Interviewer: The target is cleavage and polyadenylation specificity factor subunit 5, from Onchocercidae: MTTVTGSKFSTVSSEKNERRCMSSVIRLYPLTNYSVQNNDYEDPPQIFDYKQSLKLRQQYENNGMIRTVQGVLLGHQNSIIHVLLLKNGVGQIQSSKLPEVTLYNSEDEIDGMKRLMAEVMGFKDTAEAVCQIQHVAAKWWRPNFEESIYPYIPSHITKPKEMIKVFVVELPKQTTFTIAKNNALIAAPVFEIYNNISNYGHIIASLPHVLGRFNYLYYP

The starting minibinder is: MSDLPSIKITIKLSDFSPERKRRAIDYMRFLQRRARSGEGRYDVAKFRRRMDDDGDEVLELELR

Structure prediction before any mutation:
């Protein structure tokens, strides 16, 4: 620990301050600004089992590495960041997940994120309400046709089977989401998901570390 | 360095399970370490645990 003498002029590292200033500023609005309703669509459970592994193999054989995008939608309550999650299932199986889509062949990642917002979240892009999809939060790789994913390509893996790219979505001041009838929209505070792999999985549990790289404006 | 307002966060722990409380404390310490290392835009993170006037244990964090 280094003590800095307060009265003498010290050169605050301009590079350190500039690196901090180069971080994007994300605008956060109160959770109460957002409403949710359900449509008639039923979202199938996302369980990685043998059947899903075979499906992944077929997709890989047809199109090469699968590309998936996920959205991190944020709000706050009294300056505590909350991540919006889809809670899927009723009774027997319940899991919390980030909104996601698998990209079509040749689909651009940003177009995929716009499709995610429209199809999964029911977001209607208007002149007055536009989501901004500008911040890559994380990249994860699935090296084999297995459940395991890593935030890096493991050593000796030359052909990862899936890449998952996670974007922070800056929401408009207010909006109403429309989601699948068997999903609920929950807001998880970052301190709840922090390193909470058992309840949220690797990607969500790592978000508080990743989100710490950005700067936030907390609107009332 | 930032012109953004300082942030004050208060979390009441009264109804937290022991694991949720530990996780909240760990998260606050993580934010404090990030401020000390110079990552992000805040240079100062003041973290403390206290009892409020109602007898509830609270965590407080100030970022500047």
């Amino acid at each position: 620990m280094t003590t800095v003498t307060g009265s003498k002029f010290s050169t605050v590292s301009s590079e350190k301050n500039e690196r901090r200033c180069m971080s994007s500023v994300i605008r956060l609005y109160p959770l109460t600004n957002y409403s949710v309703q359900n449509n008639d669509y039923e979202d199938p459970p996302q369980i990685f089992d043998y059947k899903q592994s075979l499906k992944l193999r077929q997709q890989y054989e047809n199109n090469g590495m699968i590309r998936t995008v996920q959205g991190v939608l944020l709000g706050h309550q009294n300056s505590i960041i909350h991540v919006l999650l889809l809670k899927n299932g009723v009774g027997q199986i319940q899991s919390s997940k980030l909104p996601e889509v698998t990209l079509y062949n040749s689909e651009d990642e940003i177009d995929g994120m716009k499709r995610l917002m429209a199809e999964v979240m029911g977001f209607k892009d208007t002149a007055e309400a536009v989501c901004q999809i500008q911040h890559v939060a994380a990249k994860w790789w699935r090296p084999n046709f297995e459940e395991s994913i890593y935030p890096y390509i493991p050593s000796h893996i030359t052909k990862p089977k899936e890449m998952i790219k996670v974007f922070v979505v800056e929401l408009p001041k207010q909006t109403t989401f429309t989601i699948a009838k068997n999903n609920a929209l929950i807001a998880a505070p970052v301190f709840e998901i922090y390193n909470n792999i058992s309840n949220y999985g690797h990607i969500i549990a790592s978000l508080p570390h990743v989100l710490g790289r950005f700067n936030y404006l907390y609107y009332p | 360095m930032s012109d953004l307002p300082s942030i004050k966060i208060t979390i009441k722990l009264s109804d937290f399970s022991p694991e949720r409380k530990r996780r909240a404390i760990d998260y606050m310490r993580f934010l404090q370490r990030r401020a000390r290392s110079g990552e992000g835009r805040y240079d100062v993170a003041k973290f403390r645990r206290r009892m409020d006037d109602d007898g509830d244990e609270v965590l407080e964090l100030e970022l500047r």

Designer: All structures and binding effects here are computed, not measured, and may be mistaken.

Interviewer: Binder loop residue Leu4 grazes target Tyr216. With L4I, would the binder hold on more firmly?

Designer: No, about as firmly as before, by prediction. Ile4 rests against target Asn215 instead, apparently an even trade. The start remains the working design.

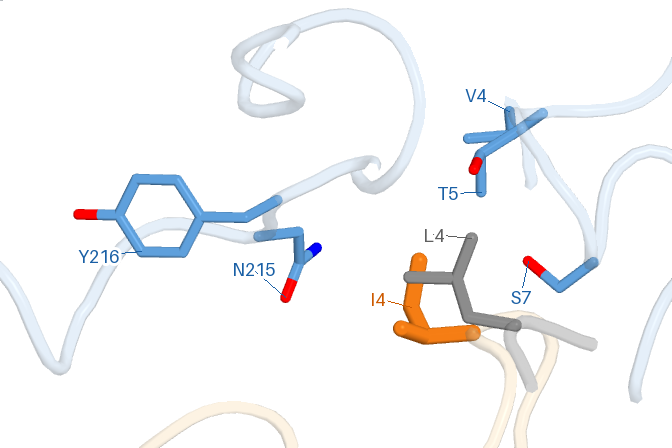
L4I near target Asn215 and Tyr216, with the old side chain gray, the new one orange and target residues blue. Dashes in these pictures mark polar contacts in a single prediction; the description keeps to bonds found in a majority of the models.

Interviewer: In the binder's first helix, Ala24 touches target Phe191, Arg34 hydrogen-bonds to target Gly212's backbone, and Ser37 has no steady partner. Predict the consequence of A24P/R34A/S37M.

Designer: Probably much weaker engagement, so it is dropped. No reliable bound arrangement emerges. Proline may disrupt the helix, and alanine cannot make arginine's hydrogen bond, but these effects aren't separated.

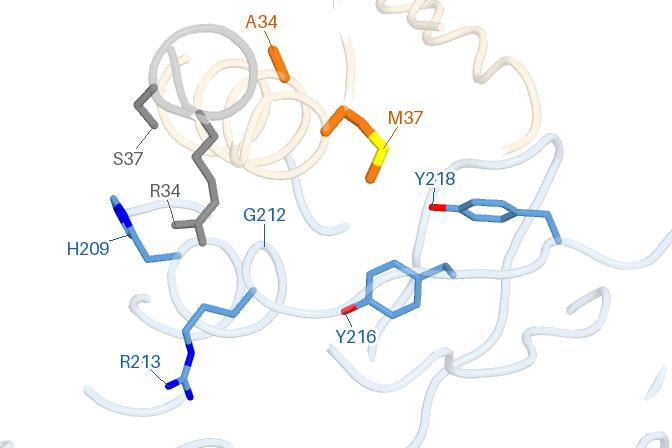
R34A and S37M overlaid on the earlier pose, near target His209, Gly212 and Arg213.

Interviewer: Binder Lys8 and Ala35 make no lasting target contact, while Asp43, on the second strand, forms a salt bridge with target Arg20. K8R/A35D/D43E: good idea or bad?

Designer: Bad idea; predicted binding drops sharply. None of the new residues engages the target, the binder shifts, and its Arg23 stops leaning on target Tyr194. Glutamate keeps the charge, but its extra length may not suit that bridge.

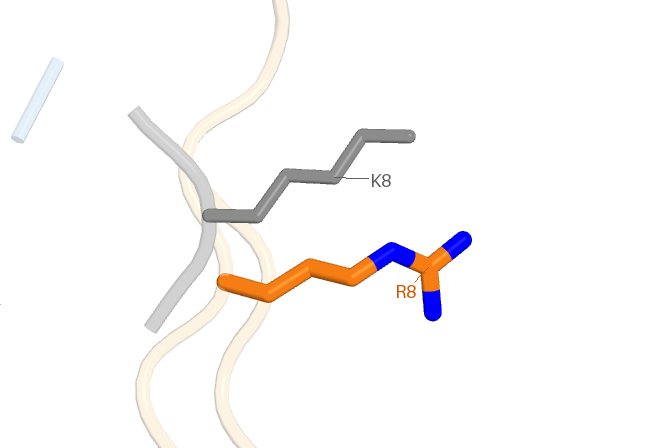
K8R, with no target residue close enough to draw.

Interviewer: Back to binder Leu4 and its light touch on target Tyr216. What would you expect from L4A?

Designer: Expect roughly unchanged binding, so leucine stays. Ala4 has no steady contact, which together with L4I suggests this side chain contributes little.

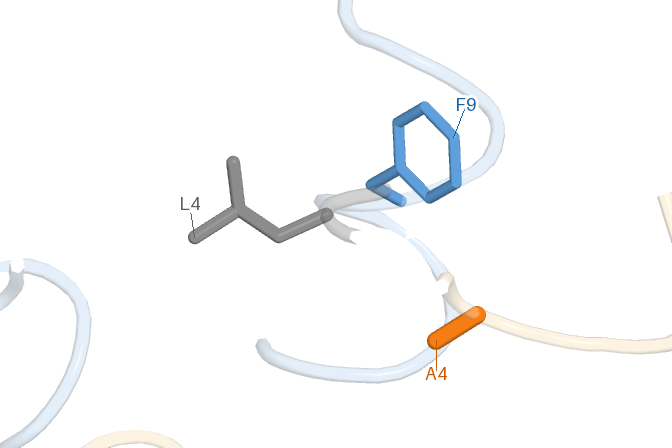
L4A near target Phe9.

Interviewer: Binder loop residue Phe16 meets target Phe191, and helix residue Tyr27 nestles among target Val190, Phe191, Tyr194 and Pro208. Would F16V/Y27R grip more firmly?

Designer: No, far less firmly in the prediction, with no credible placement on the target. Shrinking one aromatic residue and putting a charge in place of the other probably suits this hydrophobic patch poorly.

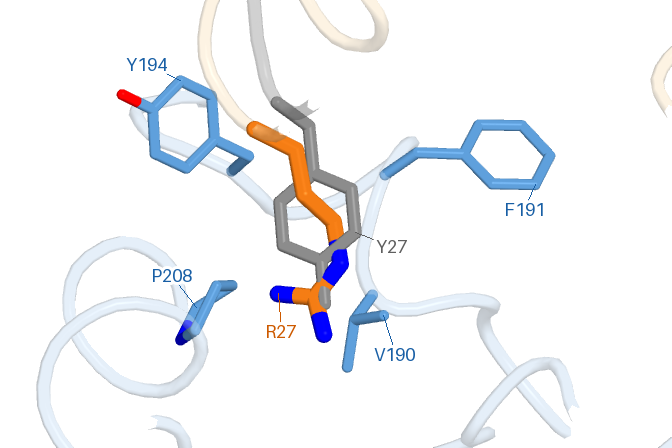
Y27R overlaid on the earlier pose, with target Val190, Phe191, Tyr194 and Pro208.

Interviewer: Neither Thr10, on the binder's first strand, nor its loop residue Leu13 steadily touches the target. What do you predict for T10I/L13V?

Designer: Probably stronger engagement, and this becomes the working design. Ile10 just brushes target Ile80, Val13 has no partner, and binder Ile9 loses target Ser79. These contacts don't explain the gain.

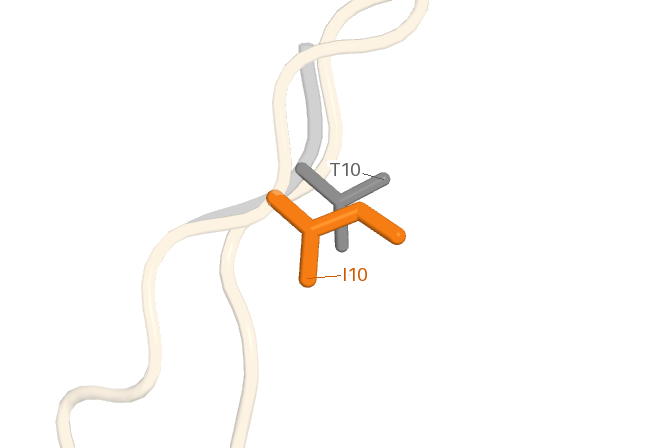
T10I, with no target residue near enough to show.

Interviewer: Binder Phe16 touches target Phe191. On the binder's helix, Arg20 pairs with target Glu192, and Phe30 lies against target Tyr194 and His209. Is F16W/R20I/F30M a good idea?

Designer: A bad one; modelled binding falls steeply. Trp16 and Met30 keep the same partners in a shifted pose, but Ile20 hardly reaches Glu192. The lost salt bridge is a plausible cause, though tryptophan's bulk could also matter.

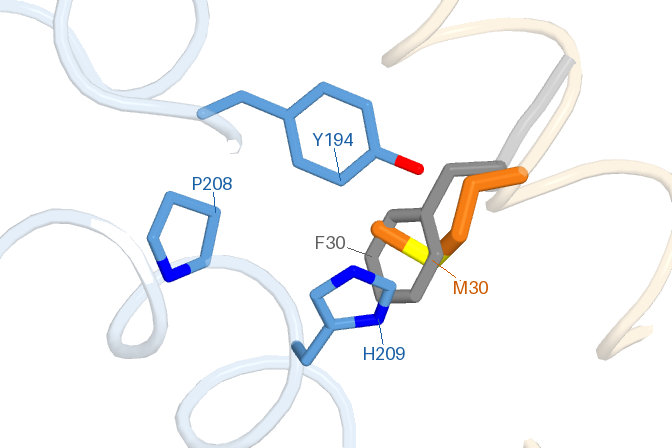
F30M beside target Tyr194, Pro208 and His209.

Interviewer: Binder Ala24, Tyr27 and Phe30 cover the target surface from Phe191 across Tyr194 to His209. What should we expect of A24Y/Y27D/F30Y?

Designer: Much weaker binding, likely. This candidate finds no dependable pose. Tyrosine may crowd the space where alanine fits, and aspartate would be costly to bury against hydrophobic residues.

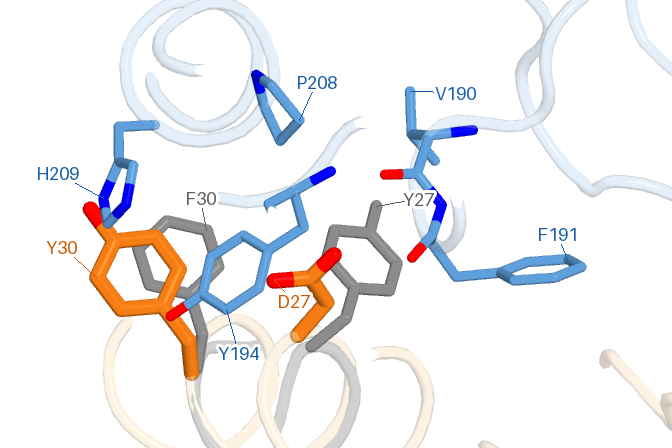
Y27D and F30Y overlaid on the earlier pose, with target Phe191, Tyr194 and His209.

Interviewer: Binder loop residue Arg41 rests on target Asn215. Would R41P give a firmer hold?

Designer: Yes, a firmer one is predicted, and the mutation joins the working design. Pro41 still meets Asn215. With the partner unchanged, proline may help by stiffening the loop in a shape suited to binding.

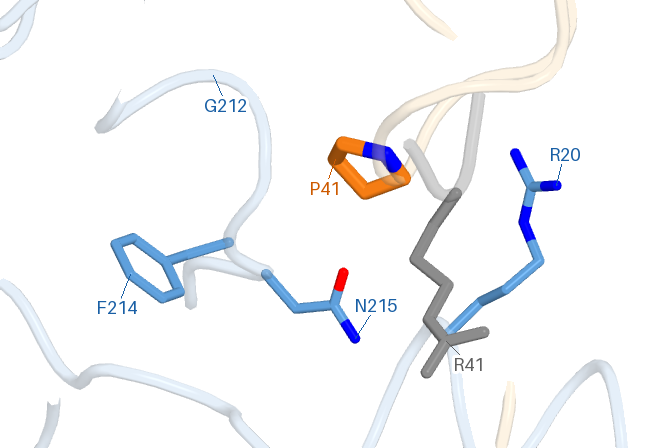
R41P near target Gly212, Phe214 and Asn215.

Interviewer: Binder Ile10 brushes target Ile80, while binder Phe16 and Ala24 contact target Phe191. Predict the effect of I10V/F16V/A24D.

Designer: Probably far weaker engagement. The pose moves, and Val10 gains a backbone hydrogen bond to target Thr3, but Val16 loses Phe191 and binder Ile11 leaves Ile80. Asp24 puts a charge against the Phe191 ring, which may compound the lost hydrophobic contact.

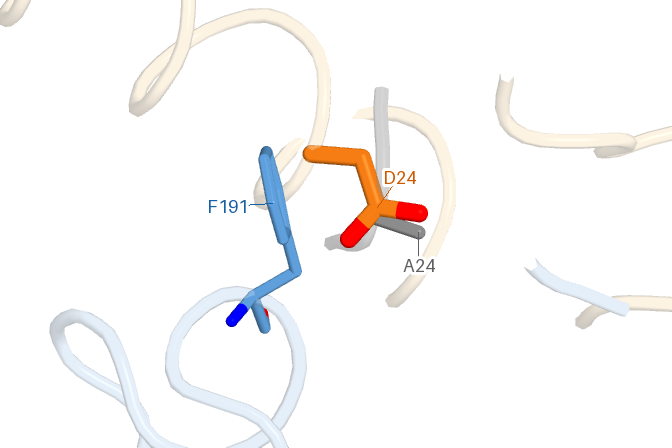
A24D beside target Phe191.

Interviewer: Binder Phe30 sits against target Tyr194 and His209. F30L alone: good or bad for binding?

Designer: Neither, really. Predicted binding holds steady, and the working design is unchanged. Leu30 keeps the same partners, so a ring seems unnecessary. Binder Arg34 gains contact with His209 but loses its hydrogen bond to target Gly212.

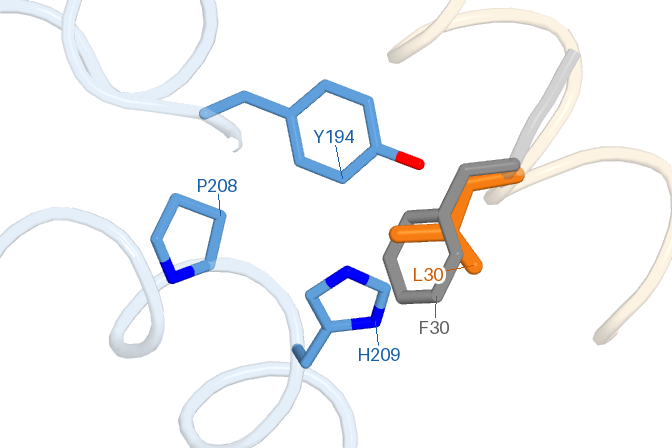
F30L with target Tyr194, Pro208 and His209.

Interviewer: Ser2, at the binder's N-terminal end, has no stable contact. What would you expect from S2V?

Designer: Expect about the same binding, so it isn't kept. Val2 reaches target Val25, but a contact from a possibly mobile end may be worth little.

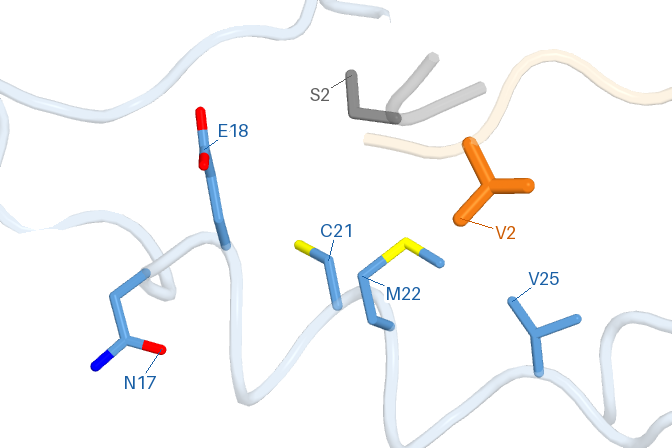
S2V near target Cys21, Met22 and Val25.

Interviewer: Binder Phe30 contacts target Tyr194 and His209, Arg34 hydrogen-bonds to the target backbone at His209 and Gly212, and loop residue Gly40 skims Gly212. Would F30L/R34Q/G40S hold more firmly?

Designer: Yes, more firmly as modelled, and all three enter the working design. Leu30 keeps its partners, Gln34 retains the His209 bond, and Ser40 still skims Gly212. The pose shifts: binder Arg33 now hydrogen-bonds to target Tyr194, and binder Glu39 forms a salt bridge with target Arg213, which binder Pro41 also touches. That may explain the gain. Since F30L alone is neutral, the other mutations or the combination probably matter.

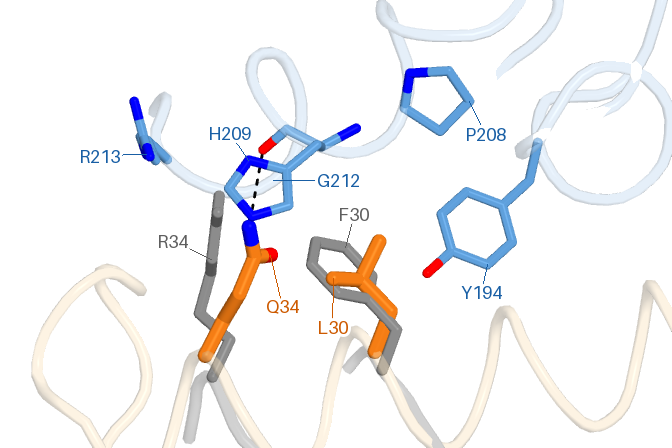
R34Q and F30L with target Tyr194, His209, Gly212 and Arg213.

Interviewer: Binder Leu30 meets target Tyr194 and His209, Glu39 pairs with target Arg213, and Pro41 lies along target Arg213, Phe214 and Asn215. Your prediction for L30R/E39N/P41Y?

Designer: Probably much weaker engagement. In an altered pose, Arg30 hydrogen-bonds to His209 and Tyr41 to target Arg20. But Asn39 loses the salt bridge, binder Arg33 its Tyr194 bond, and binder Ile9 its contact with target Ile80. The new bonds apparently cannot compensate.

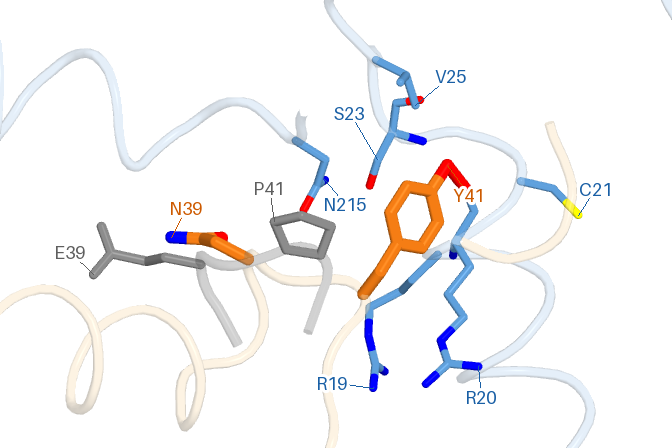
P41Y and E39N near target Arg20, Val25 and Asn215.

Interviewer: Binder helix residue Arg23 lies across target Glu192, Tyr194 and Asn196, and Tyr27 occupies the patch around target Phe191. R23I/Y27E: good idea or bad?

Designer: Bad idea; computed binding drops greatly, and no trustworthy complex appears. Every candidate with a charge at binder position 27 fares this way, suggesting it needs a largely hydrophobic side chain, though each carries other mutations too.

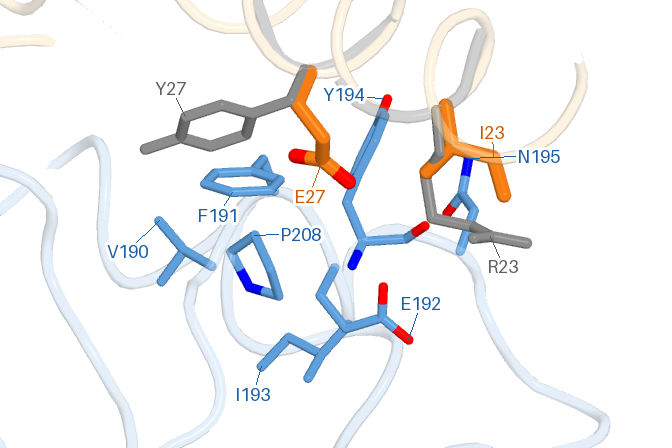
Y27E and R23I overlaid on the earlier pose, with target Phe191, Glu192 and Tyr194.

Interviewer: Which design is best overall?

Designer: The one carrying T10I/L13V/F30L/R34Q/G40S/R41P, predicted to bind far better than the start, with a confidently modelled interface: MSDLPSIKIIIKVSDFSPERKRRAIDYMRLLQRQARSGESPYDVAKFRRRMDDDGDEVLELELR

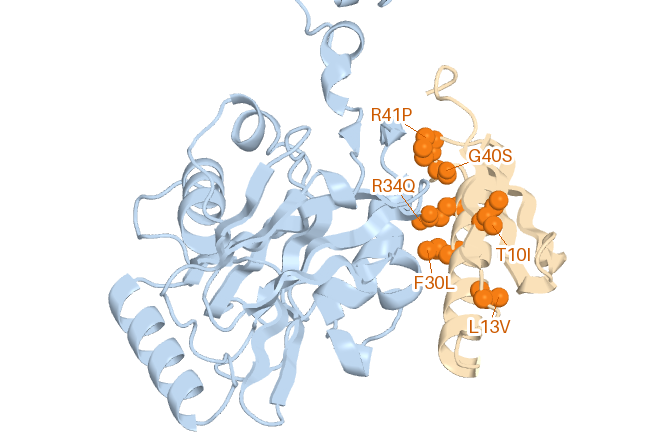
The final complex, with the target pale blue, the binder pale orange and side chains that differ from the start as orange spheres.

Interviewer: What does this target want from a binder?

Designer: The predictions favor a hydrophobic center: binder Tyr27 against target Val190, Phe191, Tyr194 and Pro208, with the binder's aromatic Phe16 and small Ala24 on Phe191. Leucine or phenylalanine suits binder position 30, and binder Ile9 and Ile11 cover target Ile80.

Around that center, they favor binder Arg20 and Glu39 paired with target Glu192 and Arg213 respectively, hydrogen-bond donors at binder positions 33 and 34, and proline at 41. The mutations at binder positions 2 and 4 offer little. The predictions disfavor charge at 27, proline, bulk or charge at 24, and broken salt bridges, although those warnings all come from combined mutations.